# Shaping a minibinder against a Fluviicola SRPBCC protein

The target is an SRPBCC family protein from Fluviicola, possibly just one domain of it, and the binder is a 70-residue helical miniprotein.

Target sequence: MLLKTDSSPVNAPAQKVFEFLSDAANIEQLLPKDKISDFQSDEKGCSFKAQGGIVIPLIYSMKEPNTKIVMESGEKAPFSYTLSIILKETGSTCEGHLEFEAQINMFMKMMVEKPLTNLFGVMTKNLQKQFE

Starting binder sequence: DEEEVEEVMKEFFELMEKFKGNKEKRRKILRKYLKIAQRLLKRFEKENDSKKVIFMLKMFILFLEEELSQ

Predicted structure:
């Protein structure tokens, strides 16, 4: 399964946004606070609990300076996935979007596609708000 | 086991498609499968079944609860 958000303008240089996203503690600011709990972070990544008691780890796997951050499920997750944050410089500001890829069967896709699409939409809007 | 959960999900989605447009029957199906999923989750947690199977059941329960709330 592959989900891509629309690009959103972010009122900051890509370098500033990249530095913000490279600190896992800051990922909490992108999440819908009314729908998650138990956020934890360290230098390797973060995790939080979604509705239904579902733990979602995000472990940094690749950082391309100012351009791309890839986070993946790691060993603790029930299935394999990646979340990529893509930045494109547009002069003195940038654009950002999210790409999510997961190894899941058809039934799981039918159940998670809509809530994940909504989550990533909220995350891109909150990223934009962070740099208003 | 994973096959048992997948069979239950398959049966559920087939029934929901069969009764497309019948709101009352679809709600009865939702309540029935919510009970089934909850029972399976308790059993598999006691049996220390795989993280994948536990996650599948938790997602299924969340989905069923959301559909019933509409």
């Amino acid at each position: 399964m592959l989900l891509k958000t629309d690009s959103s303008p972010v009122n900051a240089p890509a370098q500033k946004v990249f530095e913000f996203l490279s600190d896992a503690a800051n990922i909490e600011q992108l999440l819908p606070k009314d729908k998650i709990s138990d956020f934890q972070s360290d230098e390797k990544g973060c995790s939080f609990k979604a509705q239904g008691g579902i733990v979602i780890p995000l472990i940094y796997s690749m950082k391309e300076p100012n351009t791309k951050i890839v986070m993946e499920s790691g060993e603790k997750a029930p299935f394999s996935y990646t979340l990529s944050i893509i930045l494109k410089e547009t002069g003195s500001t940038c654009e950002g979007h999210l790409e999510f890829e997961a190894q899941i069967n058809m039934f799981m896709k039918m159940m998670v596609e809509k809530p994940l699409t909504n989550l990533f939409g909220v995350m891109t809007k909150n990223l934009q708000k962070q740099f208003e | 086991d994973e096959e048992e959960v997948e069979e239950v999900m398959k049966e559920f989605f087939e029934l929901m498609e069969k009764f497309k447009g019948n709101k009352e029957k679809r709600r009865k199906i939702l309540r029935k499968y919510l009970k089934i999923a909850q029972r399976l989750l308790k059993r598999f947690e006691k049996e220390n079944d795989s993280k994948k199977v536990i996650f599948m059941l938790k997602m299924f329960i969340l989905f069923l609860e959301e559909e019933l709330s509409q």

The site is largely hydrophobic. A target helix presents Phe107, Met108, Met110, Met111 and Val112, alongside Ile54 on a strand and Pro78 and Phe79 in a loop. The binder meets this surface with its first and third helices.

All structures and outcomes here are computed, and none has been checked by experiment. Each step makes substitutions in the template, the best binder so far, and is compared with it.

## 1. What do M9L and K51R do to the starting design?

Result: Computed binding goes up, and both substitutions enter the template. On the binder's first helix, Leu9 covers the target's Phe107 and Met111 as methionine did, perhaps benefiting from being less flexible. On the third helix, Arg51 lies against the target's Lys76, whereas lysine lay against Pro78. The binder's Lys58 also gains contact with the target's Ile54. The credit cannot be divided between the two changes.

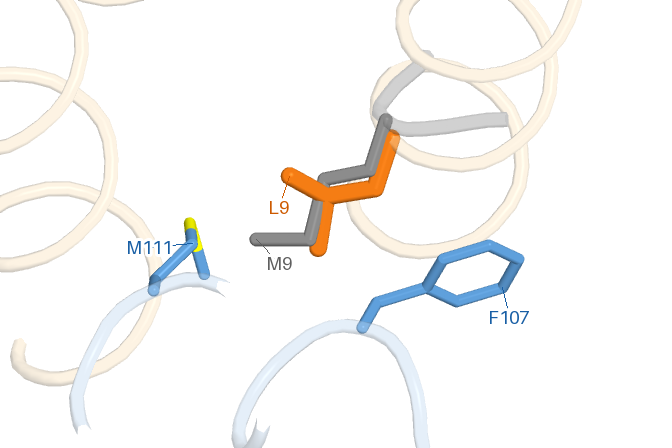
M9L beside the target's Phe107 and Met111, with the old side chain gray, the new one orange and target residues blue. Each close-up shows one of several predicted models, with close polar atoms joined by dashes; the text counts only contacts that most of the models share.

## 2. How does the template respond to F13I and M56I?

Result: Predicted affinity is lower, so neither is kept. The binder's Phe13 spans the target's Phe107, Met110 and Met111, but isoleucine misses Met111. On the third helix, Met56 rests on the target's Met108, while isoleucine only grazes Met108 and Met111. Both replacements are hydrophobic, but they probably lack the reach this surface needs.

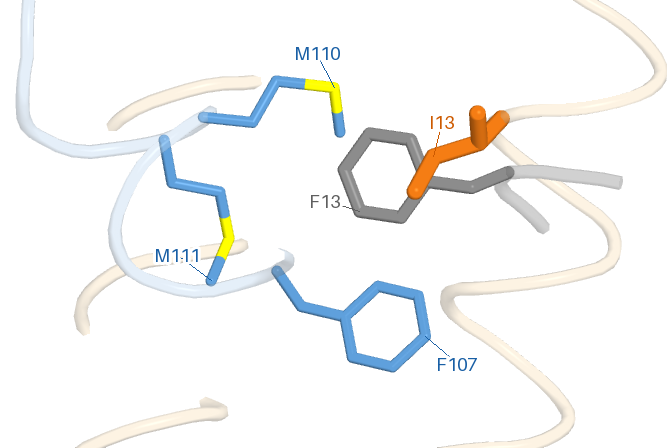
F13I with the target's Phe107, Met110 and Met111.

## 3. What follows from K52E, F55L and F63W?

Result: The predicted effect is negative, and the template stands. On the binder's third helix, position 52 only brushes the target's Pro78 with either charge. Leu55 keeps phenylalanine's target partners, Ile54, Pro78, Phe79 and Met108, though it may fill the space less well. Bulky Trp63 loses the hold Phe63 had on the target's Met111. The binder's Met59 picks up that residue, while its Arg51 leaves the target's Lys76.

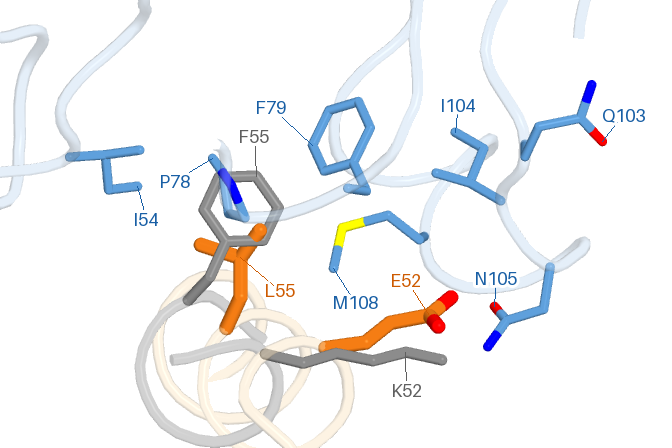
F55L and K52E near the target's Ile54, Pro78, Phe79 and Met108.

## 4. What happens with M59A?

Result: The design is predicted to bind more tightly and becomes the template. Met59, on the binder's third helix, presses against the target's Ile54, Met108 and Val112. Alanine only skims these residues and Met111. Lighter contact does not itself explain the gain, but the long methionine may have crowded the middle of the interface.

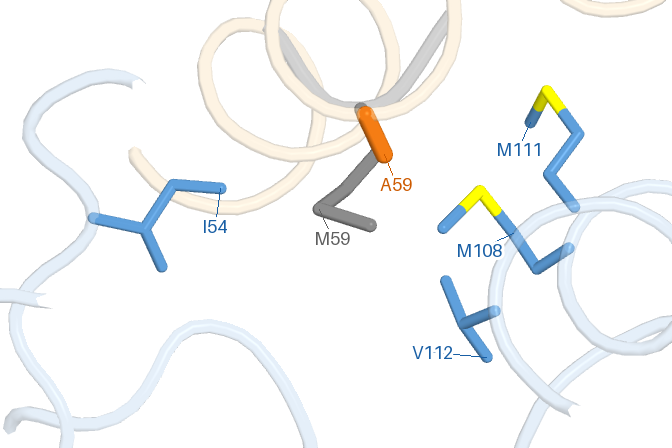
M59A among the target's Ile54, Met108, Met111 and Val112.

## 5. How do K10L and F13M fare?

Result: Computed binding goes down, and the pair is dropped. On the first helix, the binder's Lys10 lies against the target's Phe107, plausibly through its long carbon chain, and leucine hardly reaches it. Met13 retains the target's Phe107 and Met110 but loses Met111. Either loss could matter, even though the binder's Ala59 now meets Met111.

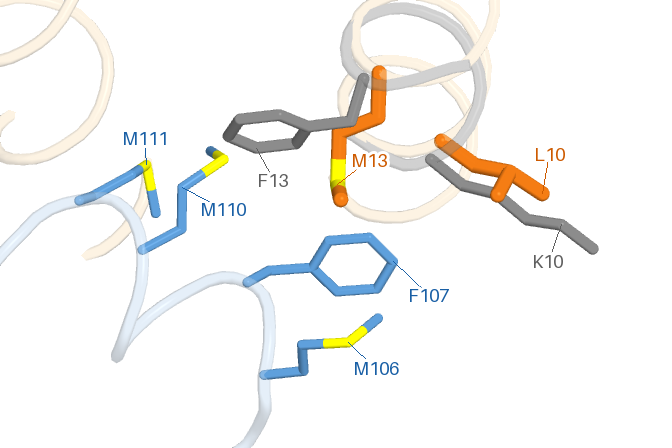
F13M and K10L facing the target's Met106, Phe107, Met110 and Met111.

## 6. What is the effect of L9F?

Result: Predicted affinity is about the same, so the template keeps Leu9. Phenylalanine preserves the contacts with the target's Phe107 and Met111 and adds Met108. This position appears to have room for a ring, but touching an extra residue brings no clear benefit.

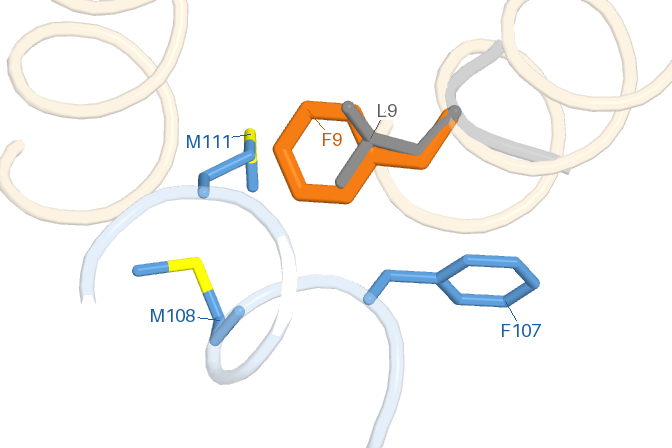
L9F beside the target's Phe107, Met108 and Met111.

## 7. What comes of K52L and K58I?

Result: The predicted effect is positive, and both are carried forward. Two charged side chains on the binder's third helix become hydrophobic. Leu52 lightly touches the target's Phe79 as well as Pro78. Ile58 keeps the target's Ile54 and adds Gly52, whose lack of a side chain may allow a close approach. The binder's Phe55 also reaches the target's Val112. Together, the changes probably match this nonpolar surface better.

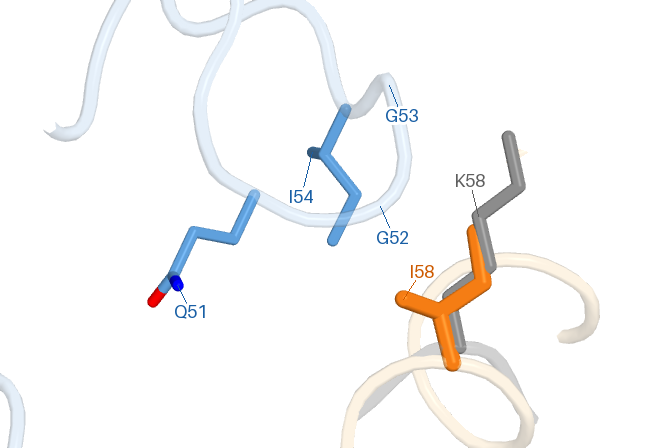
K58I next to the target's Gln51, Gly52, Gly53 and Ile54.

## 8. Where do L9A, F55W and I58T lead?

Result: Predicted affinity is far lower, and all three are discarded. The model cannot place this binder with confidence, so its contacts are unknown. Alanine removes much of the side chain that covered the target's Phe107 and Met111. Tryptophan enlarges a ring already surrounded by target residues, and threonine brings a hydroxyl to where the binder met the target's Gly52 and Ile54. Any of these could be responsible.

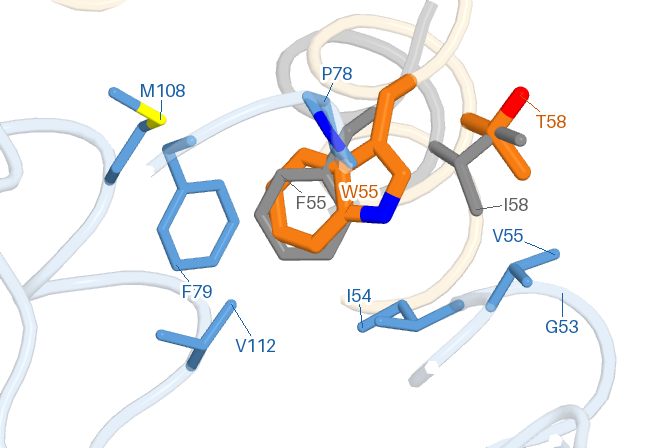
F55W and I58T with the target's Ile54, Pro78, Phe79, Met108 and Val112.

## 9. What do E6A and F13Y change?

Result: Computed binding goes down sharply, leaving the template as it is. On the first helix, alanine cannot make the hydrogen bond from the binder's Glu6 to the target's Asn105. Tyr13 still meets the target's Phe107 and Met110, but brings a hydroxyl to a greasy patch. The binder's Arg51 also loses a hydrogen bond it has in the template, to the backbone of the target's Lys76. The lost bonds and the added polarity may each contribute.

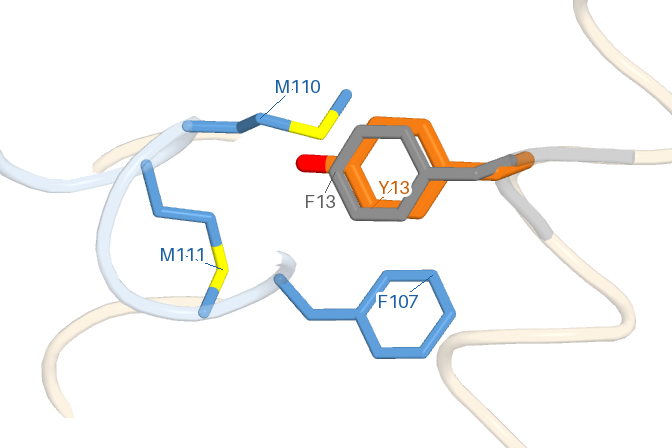
F13Y facing the target's Phe107, Met110 and Met111.

## 10. How do D1M, F60L and F63Y compare with the template?

Result: The predicted effect is roughly neutral, and none is adopted. The binder's first residue makes no lasting target contact as either aspartate or methionine. On the third helix, Leu60 and Tyr63 both rest on the target's Met111, as the phenylalanines did, which suggests some freedom in how that methionine is covered.

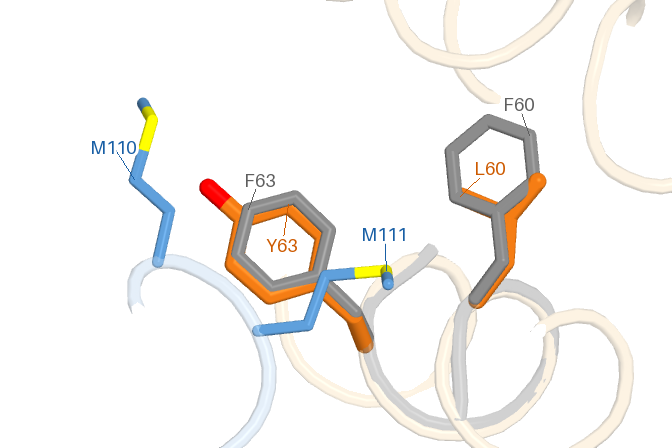
F63Y and F60L near the target's Met110 and Met111.

## 11. What happens with K10W and F63L?

Result: This variant is predicted to bind more weakly and is set aside. Trp10 stays on the target's Phe107 and Leu63 on its Met111, and the binder's Glu6 and Ala59 even gain contact with those two residues, respectively. The contacts do not explain the decline, though leucine may cover methionine less well than a flat ring does.

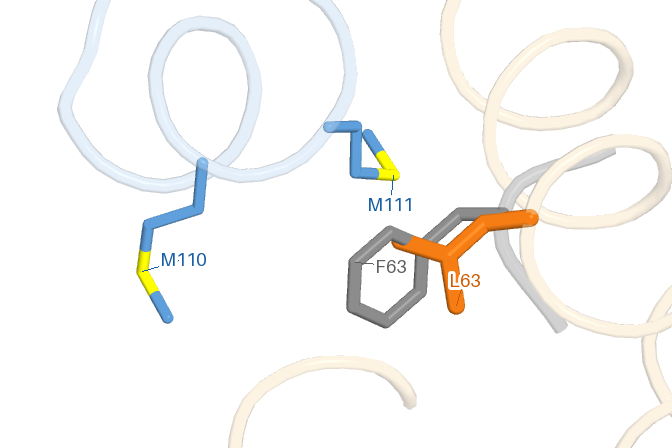
F63L near the target's Met110 and Met111.

## 12. How does the design take K10D and I58D?

Result: The predicted effect is strongly negative, and the template is retained. Asp10 still touches the target's Phe107, while Asp58 keeps the target's Ile54 but loses Gly52. Both put a short, charged side chain against a hydrophobic residue, where shedding water is likely to be costly.

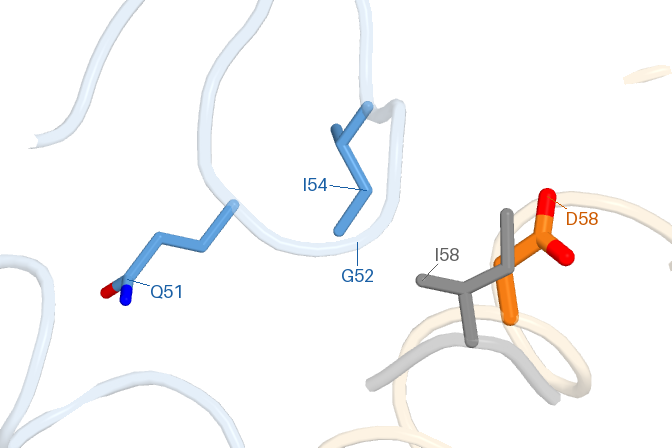
I58D beside the target's Gln51, Gly52 and Ile54.

## 13. What follows from F55Y, I58V and F63M?

Result: Predicted affinity is lower, so the set is not kept. Tyr55 holds the target's Ile54 and Pro78 but gives up Phe79, Met108 and Val112, perhaps because its hydroxyl fits poorly among them. Val58 and Met63 retain their predecessors' partners. The binder's Arg51 leaves the target's Pro78, while its Glu6 and Ala59 gain the target's Phe107 and Met111, respectively. Position 55 is the likeliest cause, but it is not tested alone.

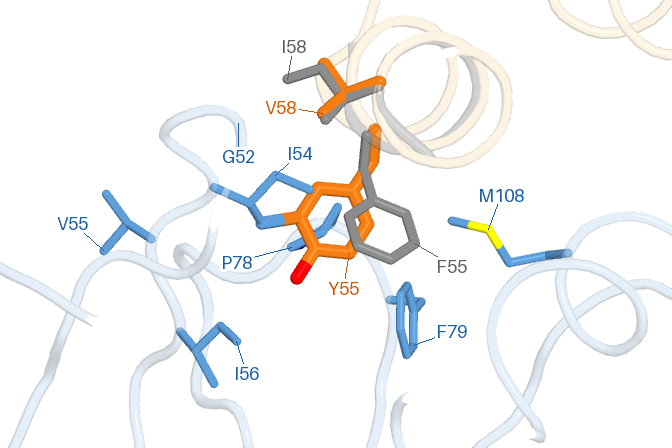
F55Y and I58V with the target's Gly52, Ile54, Pro78, Phe79 and Met108.

## 14. What does F63Y do on its own?

Result: Computed binding is essentially unchanged, and Phe63 stays. Tyrosine lies on the target's Met111 just as phenylalanine does. In agreement with step 10, this position seems to tolerate a hydroxyl, possibly because it can point toward water.

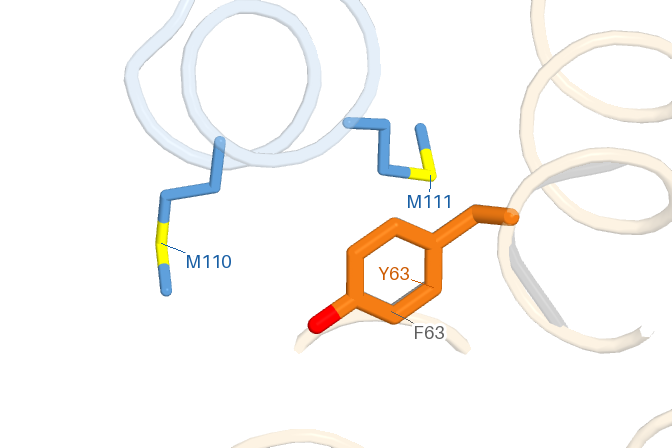
F63Y beside the target's Met110 and Met111.

## 15. What comes of F13M, L52R and I58E?

Result: The design is predicted to bind much more weakly, and the template holds. Met13 keeps the target's Phe107 and Met110, and Arg52, like leucine, only grazes the target's Pro78 and Phe79. Glu58 stays on the target's Ile54 but loses Gly52, and the binder's Arg51 slips off Pro78. The echo of step 12 suggests that an acid suits position 58 poorly, although both steps include other changes.

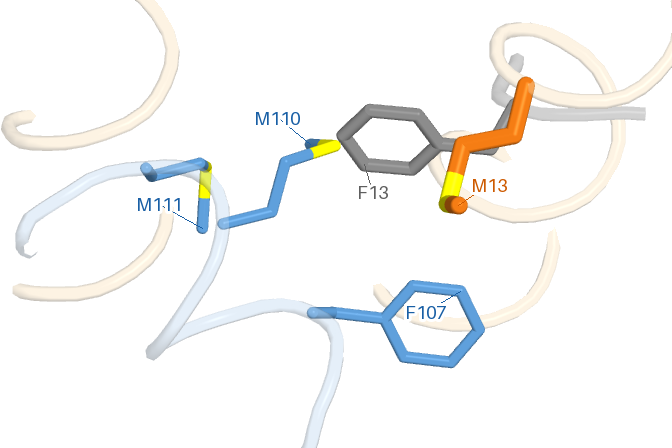
F13M against the target's Phe107, Met110 and Met111.

## 16. How do K35P, E45R and E66D fare?

Result: Computed binding goes up, and all three join the template. On the binder's second helix, position 35 stays clear of the target, though proline may alter the helix's shape. Arg45 just reaches the target's Gly52, where glutamate made no stable contact. On the third helix, Asp66 forms a salt bridge with the target's Lys114 that the longer Glu66 did not. This charge pair is a plausible source of the gain, but no variant isolates it.

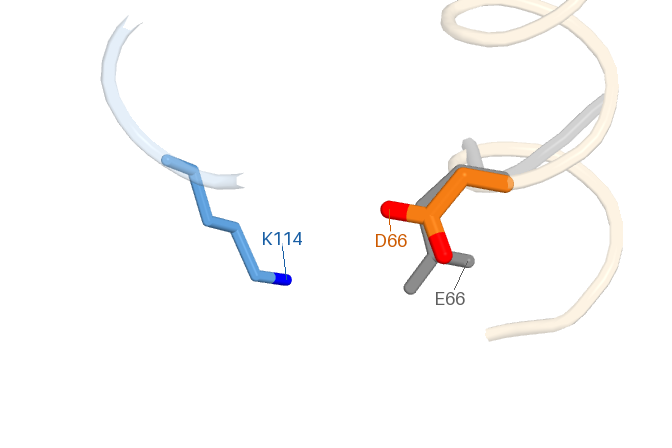
E66D with the target's Lys114.

## What does this target want from a binder?

The best design is the one from step 16, with a confidently modelled interface and a far higher predicted affinity than the start. It carries M9L, K35P, E45R, K51R, K52L, K58I, M59A and E66D.

Final binder sequence: DEEEVEEVLKEFFELMEKFKGNKEKRRKILRKYLPIAQRLLKRFRKENDSRLVIFMLIAFILFLEDELSQ

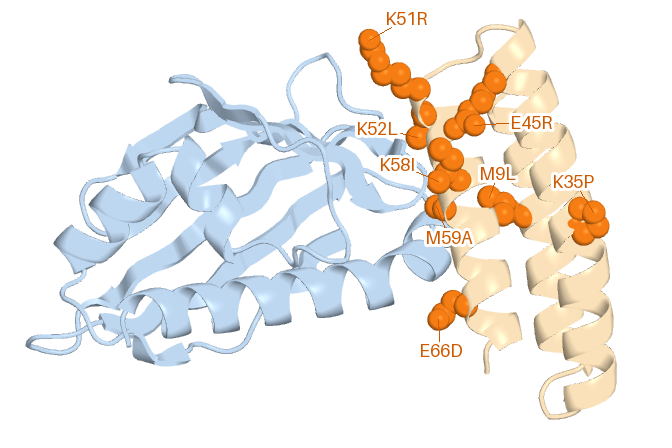
The whole final complex, with the target pale blue, the binder pale orange and side chains that differ from the start as orange spheres.

The predictions favor a well-fitted hydrophobic center. On the binder's third helix, Phe55 spans the target's Ile54, Pro78, Phe79, Met108 and Val112, and Ile58 covers the target's Gly52 and Ile54. The binder's Leu52 and Met56 meet the target's Met108, while position 59 does better with alanine than with methionine. The binder's Phe60 and Phe63 cover the target's Met111, with tyrosine an equal option at 63. On the first helix, leucine or phenylalanine at 9, the long Lys10 and Phe13 gather around the target's Phe107.

Around this center, the favored design has three polar links: binder Glu6 to target Asn105, binder Arg51 to the backbone of target Lys76, and binder Asp66 to target Lys114.

The predictions argue against acidic or hydroxyl-bearing side chains at binder position 58, against replacing Phe13, Phe55 or Lys10, and against cutting position 6 or 9 down to alanine. These warnings come from combined substitutions, so each is less certain than the single-substitution results at positions 9, 59 and 63.